# Side-chain swaps in a nanobody against a Citrobacter regulator

The target is a helix-turn-helix transcriptional regulator from Citrobacter.

Target sequence: MAVTVLTNNSYLRIGIKELMRNSNLMDDVIVLDLDSFNSLYELIGELEVLRLPKNKRLTYVGSKSIIFRLMDKLNPIPVSESLLRIKNDISAIKLSTFKELKEMVNQYHQLSLLTVRERQCLHALCQEENILRSAKLTNMTEKTFYTMVRNVTSKLNLQGLLQLRVFLSKEF

Starting nanobody, numbered sequentially rather than by an antibody scheme: QVQLQESGGGLVQAGGSLRLSCAASGSTDGILAMGWYRQAPGKQREFVAISGRFAINYAGSVKGRFTISRDNAKNTVYLQMNSLEPEDTAVYYCNVVIRFQHYWGQGTQVTVSA

In silico complex, binder last:
Amino acid sequence: MAVTVLTNNSYLRIGIKELMRNSNLMDDVIVLDLDSFNSLYELIGELEVLRLPKNKRLTYVGSKSIIFRLMDKLNPIPVSESLLRIKNDISAIKLSTFKELKEMVNQYHQLSLLTVRERQCLHALCQEENILRSAKLTNMTEKTFYTMVRNVTSKLNLQGLLQLRVFLSKEF
Amino acid sequence: QVQLQESGGGLVQAGGSLRLSCAASGSTDGILAMGWYRQAPGKQREFVAISGRFAINYAGSVKGRFTISRDNAKNTVYLQMNSLEPEDTAVYYCNVVIRFQHYWGQGTQVTVSA
Repeated sequence: MAVTVLTNNSYLRIGIKELMRNSNLMDDVIVLDLDSFNSLYELIGELEVLRLPKNKRLTYVGSKSIIFRLMDKLNPIPVSESLLRIKNDISAIKLSTFKELKEMVNQYHQLSLLTVRERQCLHALCQEENILRSAKLTNMTEKTFYTMVRNVTSKLNLQGLLQLRVFLSKEF
Repeated sequence: QVQLQESGGGLVQAGGSLRLSCAASGSTDGILAMGWYRQAPGKQREFVAISGRFAINYAGSVKGRFTISRDNAKNTVYLQMNSLEPEDTAVYYCNVVIRFQHYWGQGTQVTVSA
């Protein structure tokens, strides 16, 4: 009867439910507010609690969170847009399945987008807070180490070392 | 190691209420969900209720009568059981999910007399 909205923001929940009240998609869609989750790990856990029927489709809203950036391939909808635009986007964009979401999250958790050298850099970053010490652990020059870190942040759609360290702390 | 401390079980007449609690301690980082299962004599353990950070789900047989809640600061989950029926008689187990692994309490007996 009503669209499911996973959020800790009651105004957003009420707004989206009202916006979608007359939509033909109401019972088939779950809207996830990415700003309400601390990690991809937590996002998957919440969906497991709901015990979703396999025919449900997922869409995502949010703003400047690291999770929003990690979810880029699934076309998350910025909440800075008007409610009408959000409604149109939910109705028009490709909705994802829970299987597709789990596959994407697994790619992040397995670091499958990264080369062996890039994973070595991430391991060093986990061991040392100081970037110069991290570089020494890998036996790379500082220039090479910075290049690897930049390549990793680009591959993960993150805005630099600070976001990378938050990603590492939340997901590993 | 996570440790689970359950309390609140007992004997109650049909139509009565009980409130179960379960506190998690030890290695509690990364709790995905906390909830309750139950097992009646001679039967399989069955789902009762579970709470993630925001989402809640109930078994159909308890929906409307039981209410799950959490105190995240204390890593404690509660089950308020109202309108108890003799068919609710079972050992109730606390369930905590960490890294998709399930951890179980020792169980607390709930007995509902006619």

None of these binders has been made or tested; all structures and binding effects are predictions.

## CDR2 and the target helix around Glu46

The first variant swaps binder Gly52 to Leu and Phe54 to Arg, and predicted binding is greatly weakened relative to the starting design. Gly52 originally grazes target Glu46 and Val49, while Phe54 rests against target Asn8, Ser36, Phe37 and Glu46. The variant cannot be placed reliably on the target. Crowding at 52 or a charge at 54 could be responsible.

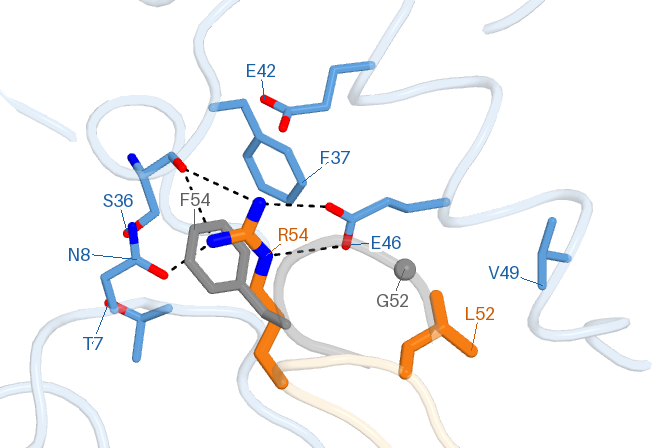
Binder Phe54 to Arg and Gly52 to Leu near target Asn8, Phe37, Glu46 and Val49, with old side chains gray, new ones orange and target residues blue. In every panel, a dashed line is a polar contact in that particular model; the text follows the consensus of the predictions, so the two can differ.

With binder Gly52 to Met and Arg99 to Phe, modelled binding deteriorates sharply from the start. Arg99 originally lies against target Tyr41 and hydrogen-bonds to it through its own backbone. No dependable complex emerges, so the effect of bulk at 52 cannot be separated from the loss of charge at 99.

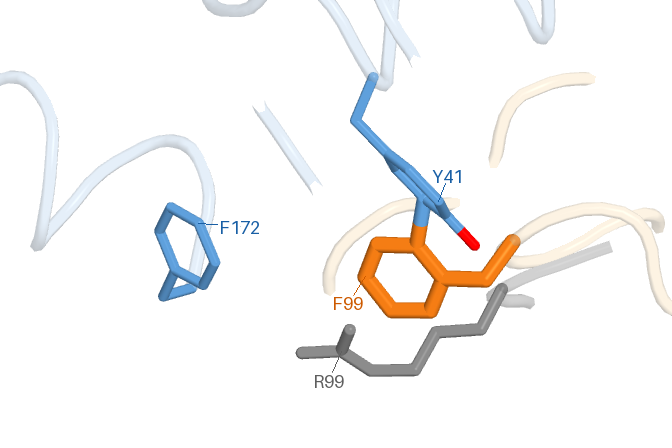
Binder Arg99 to Phe beside target Tyr41 and Phe172.

Swapping binder Asn57 to Val appears unfavorable to predicted binding. The asparagine side chain hydrogen-bonds to the backbone of target Val49, which valine's hydrocarbon side chain cannot do. That loss is a plausible cause, although the variant's placement is uncertain.

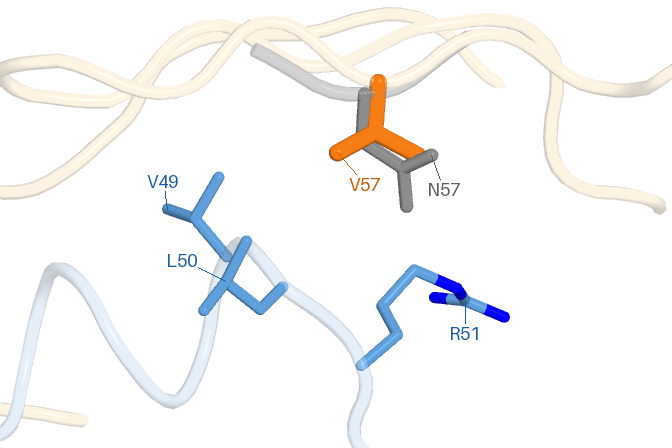
Binder Asn57 to Val near target Val49, Leu50 and Arg51.

Computed against the starting design, binder Gly52 to Leu with Asn57 to Lys is strongly negative for binding. The pair adds bulk beside target Glu46 and removes the amide that bonds to target Val49. Either could hurt, and no trustworthy structure is available to distinguish them.

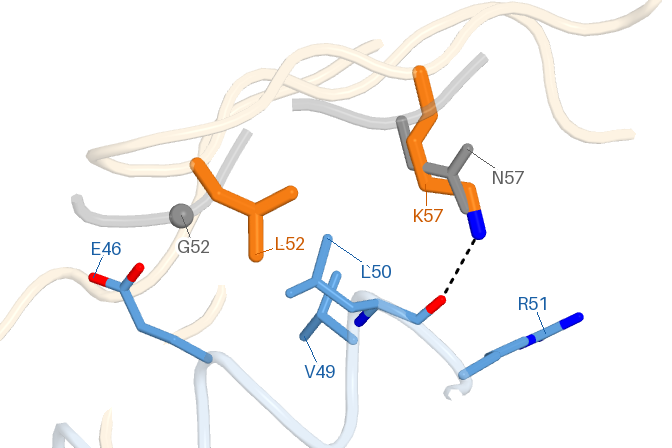
Binder Asn57 to Lys and Gly52 to Leu near target Glu46, Val49, Leu50 and Arg51.

For binder Phe54 to Leu with Ala55 to Ser, we would expect stronger binding than the starting design's. Leu54 keeps the backbone hydrogen bond to target Glu46 and the packing against Asn8, Phe37 and Glu46, trading Ser36 for Leu6 and Thr7. Ser55 gives up packing against target Val49, but its hydroxyl bonds to Glu46. Binder Arg53 and Asn57 also gain hydrogen bonds to the target backbone, at Ser36 and Leu50 respectively. The loop may be better seated, though neither swap can be credited alone. Both are carried forward as the best design so far.

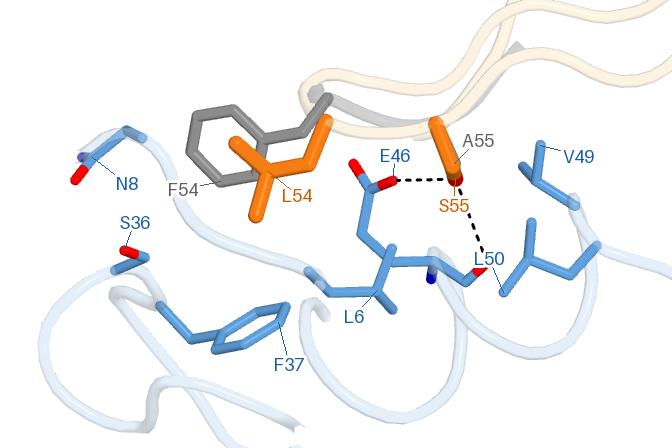
Binder Phe54 to Leu and Ala55 to Ser among target Leu6, Asn8, Phe37, Glu46 and Leu50.

The next variant swaps binder Gly52 to Arg, and predicted binding is greatly weakened relative to the best design so far. Glycine's light touch on target Glu46 and Val49 gives way to a complex that cannot be modelled with confidence. Leucine and methionine here also accompany large losses, suggesting that the position lacks room for a big side chain or needs glycine's backbone freedom.

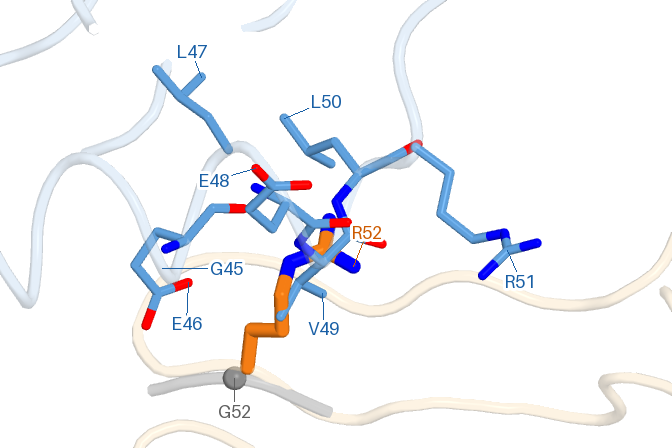
Binder Gly52 to Arg, laid onto the earlier design's pose, beside target Gly45 through Arg51.

With binder Asn57 to Glu, modelled binding deteriorates. Glu57 leans on target Leu50 but loses the hydrogen bonds to the Val49 and Leu50 backbone, and gains elsewhere with target Tyr41 and Gly45 do not compensate. Like valine, charged glutamate has no side-chain hydrogen-bond donor, which this stretch of backbone probably needs.

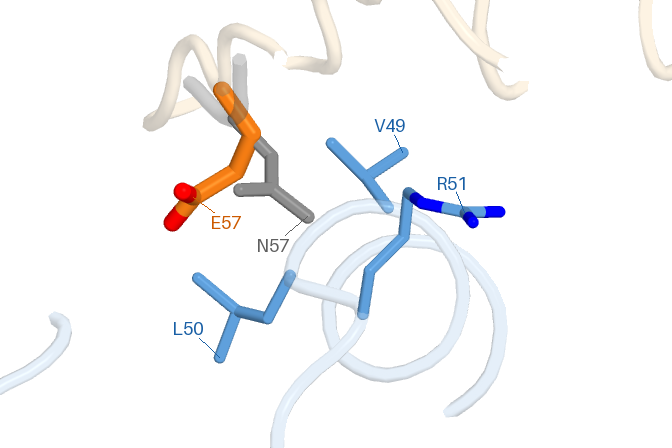
Binder Asn57 to Glu near target Val49, Leu50 and Arg51.

## CDR3 and target Tyr41

Placed in the best design so far, binder Arg99 to Tyr seems unfavorable to computed binding. Arginine only brushes target Tyr41 in this design, whereas tyrosine packs against it and adds a hydrogen bond from its own backbone. These contacts do not explain the loss; removal of the positive charge may matter.

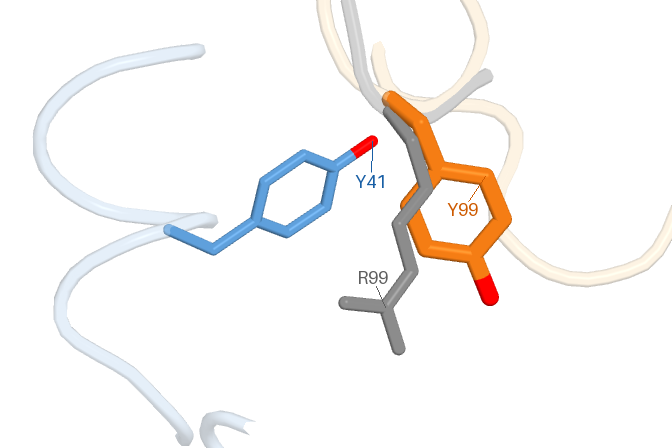
Binder Arg99 to Tyr beside target Tyr41.

The computed outcome of binder Phe100 to Asn is positive for binding. Phenylalanine sits against target Tyr41 and Ile44, while asparagine scarcely reaches Tyr41. Elsewhere, binder Ser55 and Asn57 gain packing against target Val49, and binder Arg99 bonds to the backbone of target Phe172. A smaller, polar residue may let the rest of the interface settle closer. Asn100 joins the best design so far.

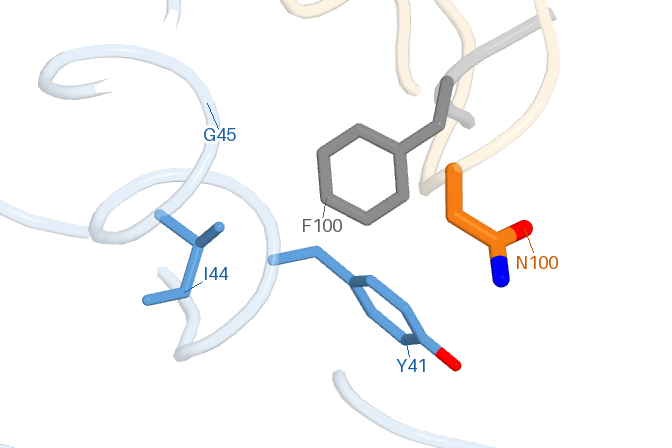
Binder Phe100 to Asn near target Tyr41, Ile44 and Gly45.

For binder Gln101 to Phe, we would expect binding on par with the best design so far. Neither residue holds a lasting contact with the target, so the ring presumably has nothing to cover. Neighboring Asn100 gains packing against target Tyr41 without evident benefit, and Gln101 stays.

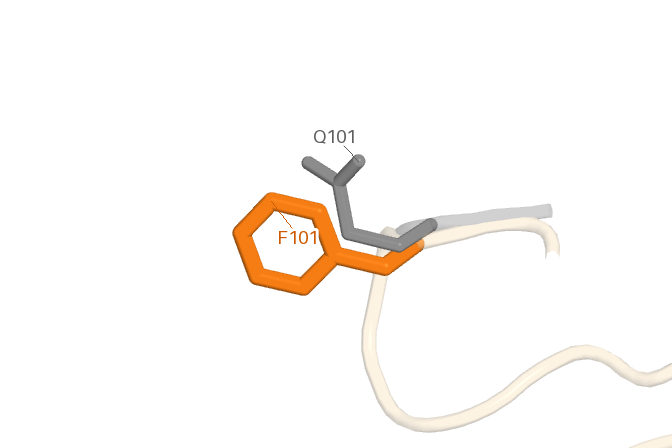
Binder Gln101 to Phe, with no target residue close enough to draw.

## The surfaces facing target Val49 and Phe172

Binder Ala33 to Ser, in CDR1, improves predicted binding relative to the best design so far. Both residues only skim target Val49. Binder Asn100 gains packing against target Tyr41, while binder Ser55 loses its packing against target Val49 and its bond to the Glu46 backbone. These mixed changes leave the improvement unexplained. Ser33 is carried forward.

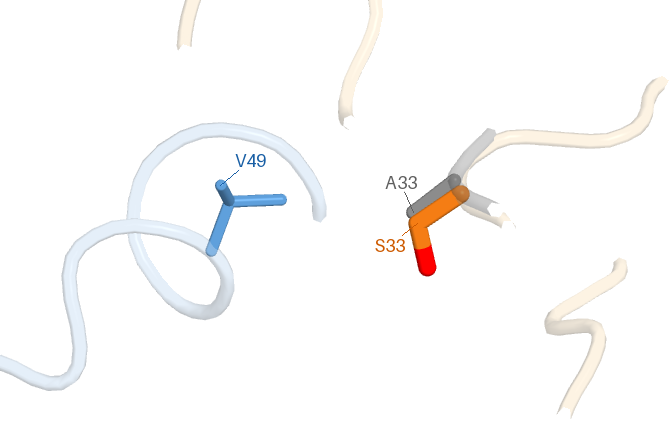
Binder Ala33 to Ser beside target Val49.

With binder Arg99 to Lys, modelled binding persists essentially unchanged. Lysine still lies against target Tyr41 but loses the packing and hydrogen bond at Phe172, which therefore seem dispensable. Given the loss with tyrosine, a flexible, positive side chain may be what counts, perhaps because target Glu171 and the chain's end are nearby. Arg99 is retained.

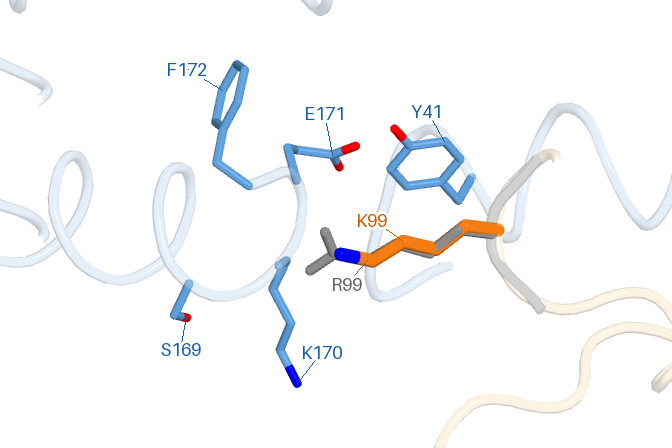
Binder Arg99 to Lys near target Tyr41 and Ser169 through Phe172.

## CDR2 from target Phe37 to Leu50

Together, binder Ile50 to His and Leu54 to Met seem inconsequential for predicted binding. Histidine loosens isoleucine's contact with target Val49. Methionine, also nonpolar, keeps leucine's contacts and adds target Ser36, while binder Ser55 regains Val49 and the Glu46 backbone on the target. The swaps may each be neutral or may cancel, and neither is kept.

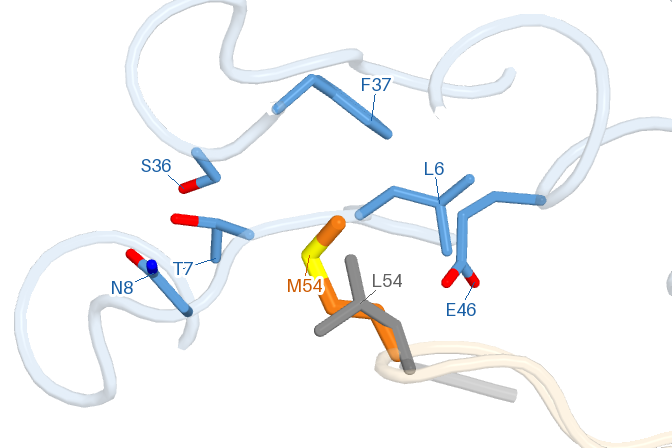
Binder Leu54 to Met among target Leu6, Thr7, Asn8, Ser36, Phe37 and Glu46.

Computed against the best design so far, binder Ser51 to Asp is negative for binding. Serine makes marginal contact with target Val49, and aspartate makes none that lasts. So small a difference hardly explains the result; the charge may disturb the loop or be repelled by target Glu42 and Glu46.

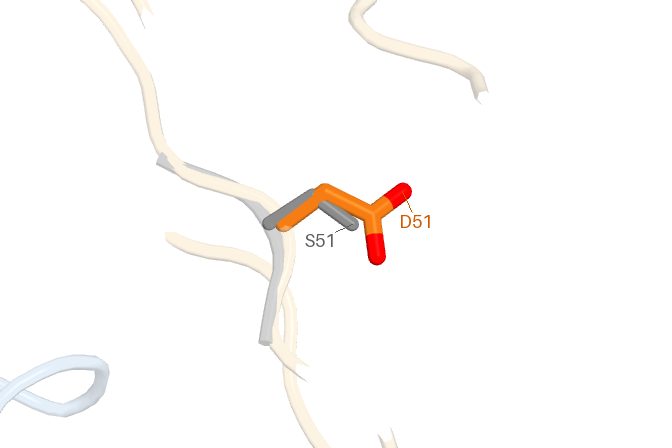
Binder Ser51 to Asp, with no target residue near enough to show.

For binder Ser55 to Ala, which restores the starting residue, expected binding is about level with the best design so far. Alanine loses the hydroxyl's bond to target Glu46 but keeps the bond from its own backbone, and it packs against target Val49 as well as Leu50. Packing may thus substitute for polar contact. This hints that Leu54 mattered more in the earlier pair, although the surrounding design has since changed. Ser55 stays.

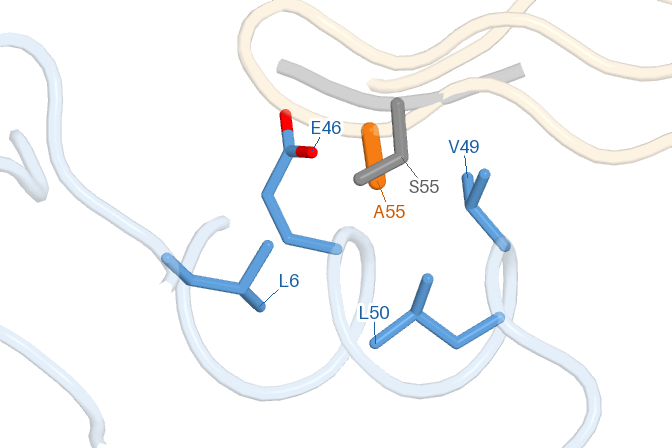
Binder Ser55 to Ala near target Leu6, Glu46, Val49 and Leu50.

## Packing around target Tyr41 and Val49

Swapping binder Ile50 to Tyr and Arg99 to Tyr leaves predicted binding greatly weakened. Tyr50 still meets target Val49 and Tyr99 still meets target Tyr41, but the contacts with target Phe172 vanish and binder Leu54 loses target Thr7. Tyr99 alone is unfavorable in an earlier design. A bulky ring at 50 may add to the cost, but no variant isolates it.

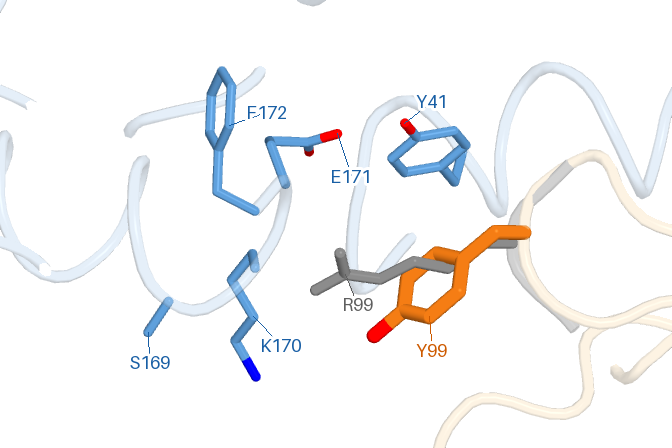
Binder Arg99 to Tyr near target Tyr41 and Ser169 through Phe172.

With binder Leu32 to Pro, modelled binding deteriorates relative to the best design so far. Both residues rest against target Tyr41 and Glu42, yet binder Asn57 loses its bond to the backbone of target Leu50. Proline restricts the backbone and lacks an amide hydrogen, so it may reshape CDR1 and shift how the nanobody sits.

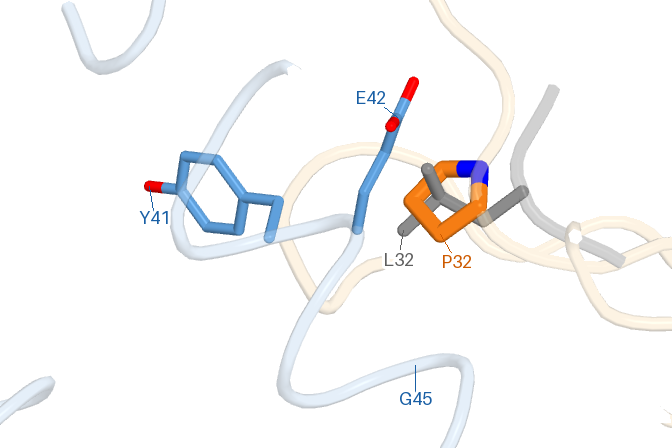
Binder Leu32 to Pro beside target Tyr41, Glu42 and Gly45.

## The interface as a whole

The best design overall combines Ala33 to Ser, Phe54 to Leu, Ala55 to Ser and Phe100 to Asn. It is predicted to bind far better than the start, and its interface is modelled with confidence.

Final sequence: QVQLQESGGGLVQAGGSLRLSCAASGSTDGILSMGWYRQAPGKQREFVAISGRLSINYAGSVKGRFTISRDNAKNTVYLQMNSLEPEDTAVYYCNVVIRNQHYWGQGTQVTVSA

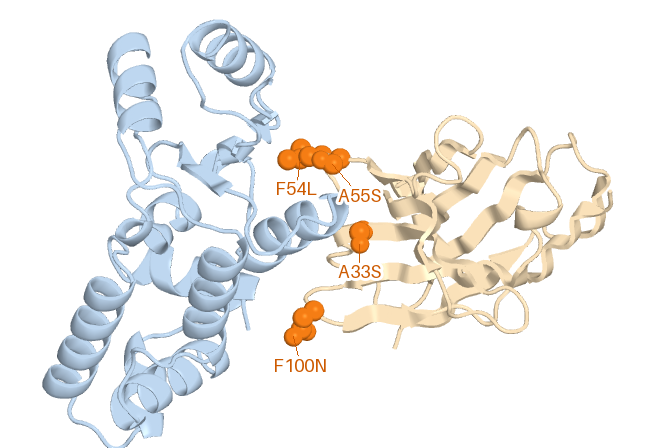
The final complex, with the target pale blue, the binder pale orange and side chains that differ from the start as orange spheres.

The predictions favor an interface carried largely by CDR2 along the target helix from Glu42 to Leu50. Binder position 52 is best left as glycine. Position 54 suits leucine, or possibly methionine, against target Thr7, Asn8, Phe37 and Glu46, and position 55 suits a small residue, serine or alanine. Asparagine at 57 supplies hydrogen bonds to the backbone of target Val49 and Leu50, and isoleucine at 50 covers Val49. Binder Arg53 forms a salt bridge with target Glu42, and binder Phe47 lies against target Arg51, though neither is varied.

Around target Tyr41, the predictions favor leucine at binder position 32, arginine or lysine at 99, and asparagine over phenylalanine at 100. Serine is preferred to alanine at 33, for unclear reasons. They disfavor large side chains at 52, valine or glutamate at 57, aspartate at 51, tyrosine at 99 and proline at 32.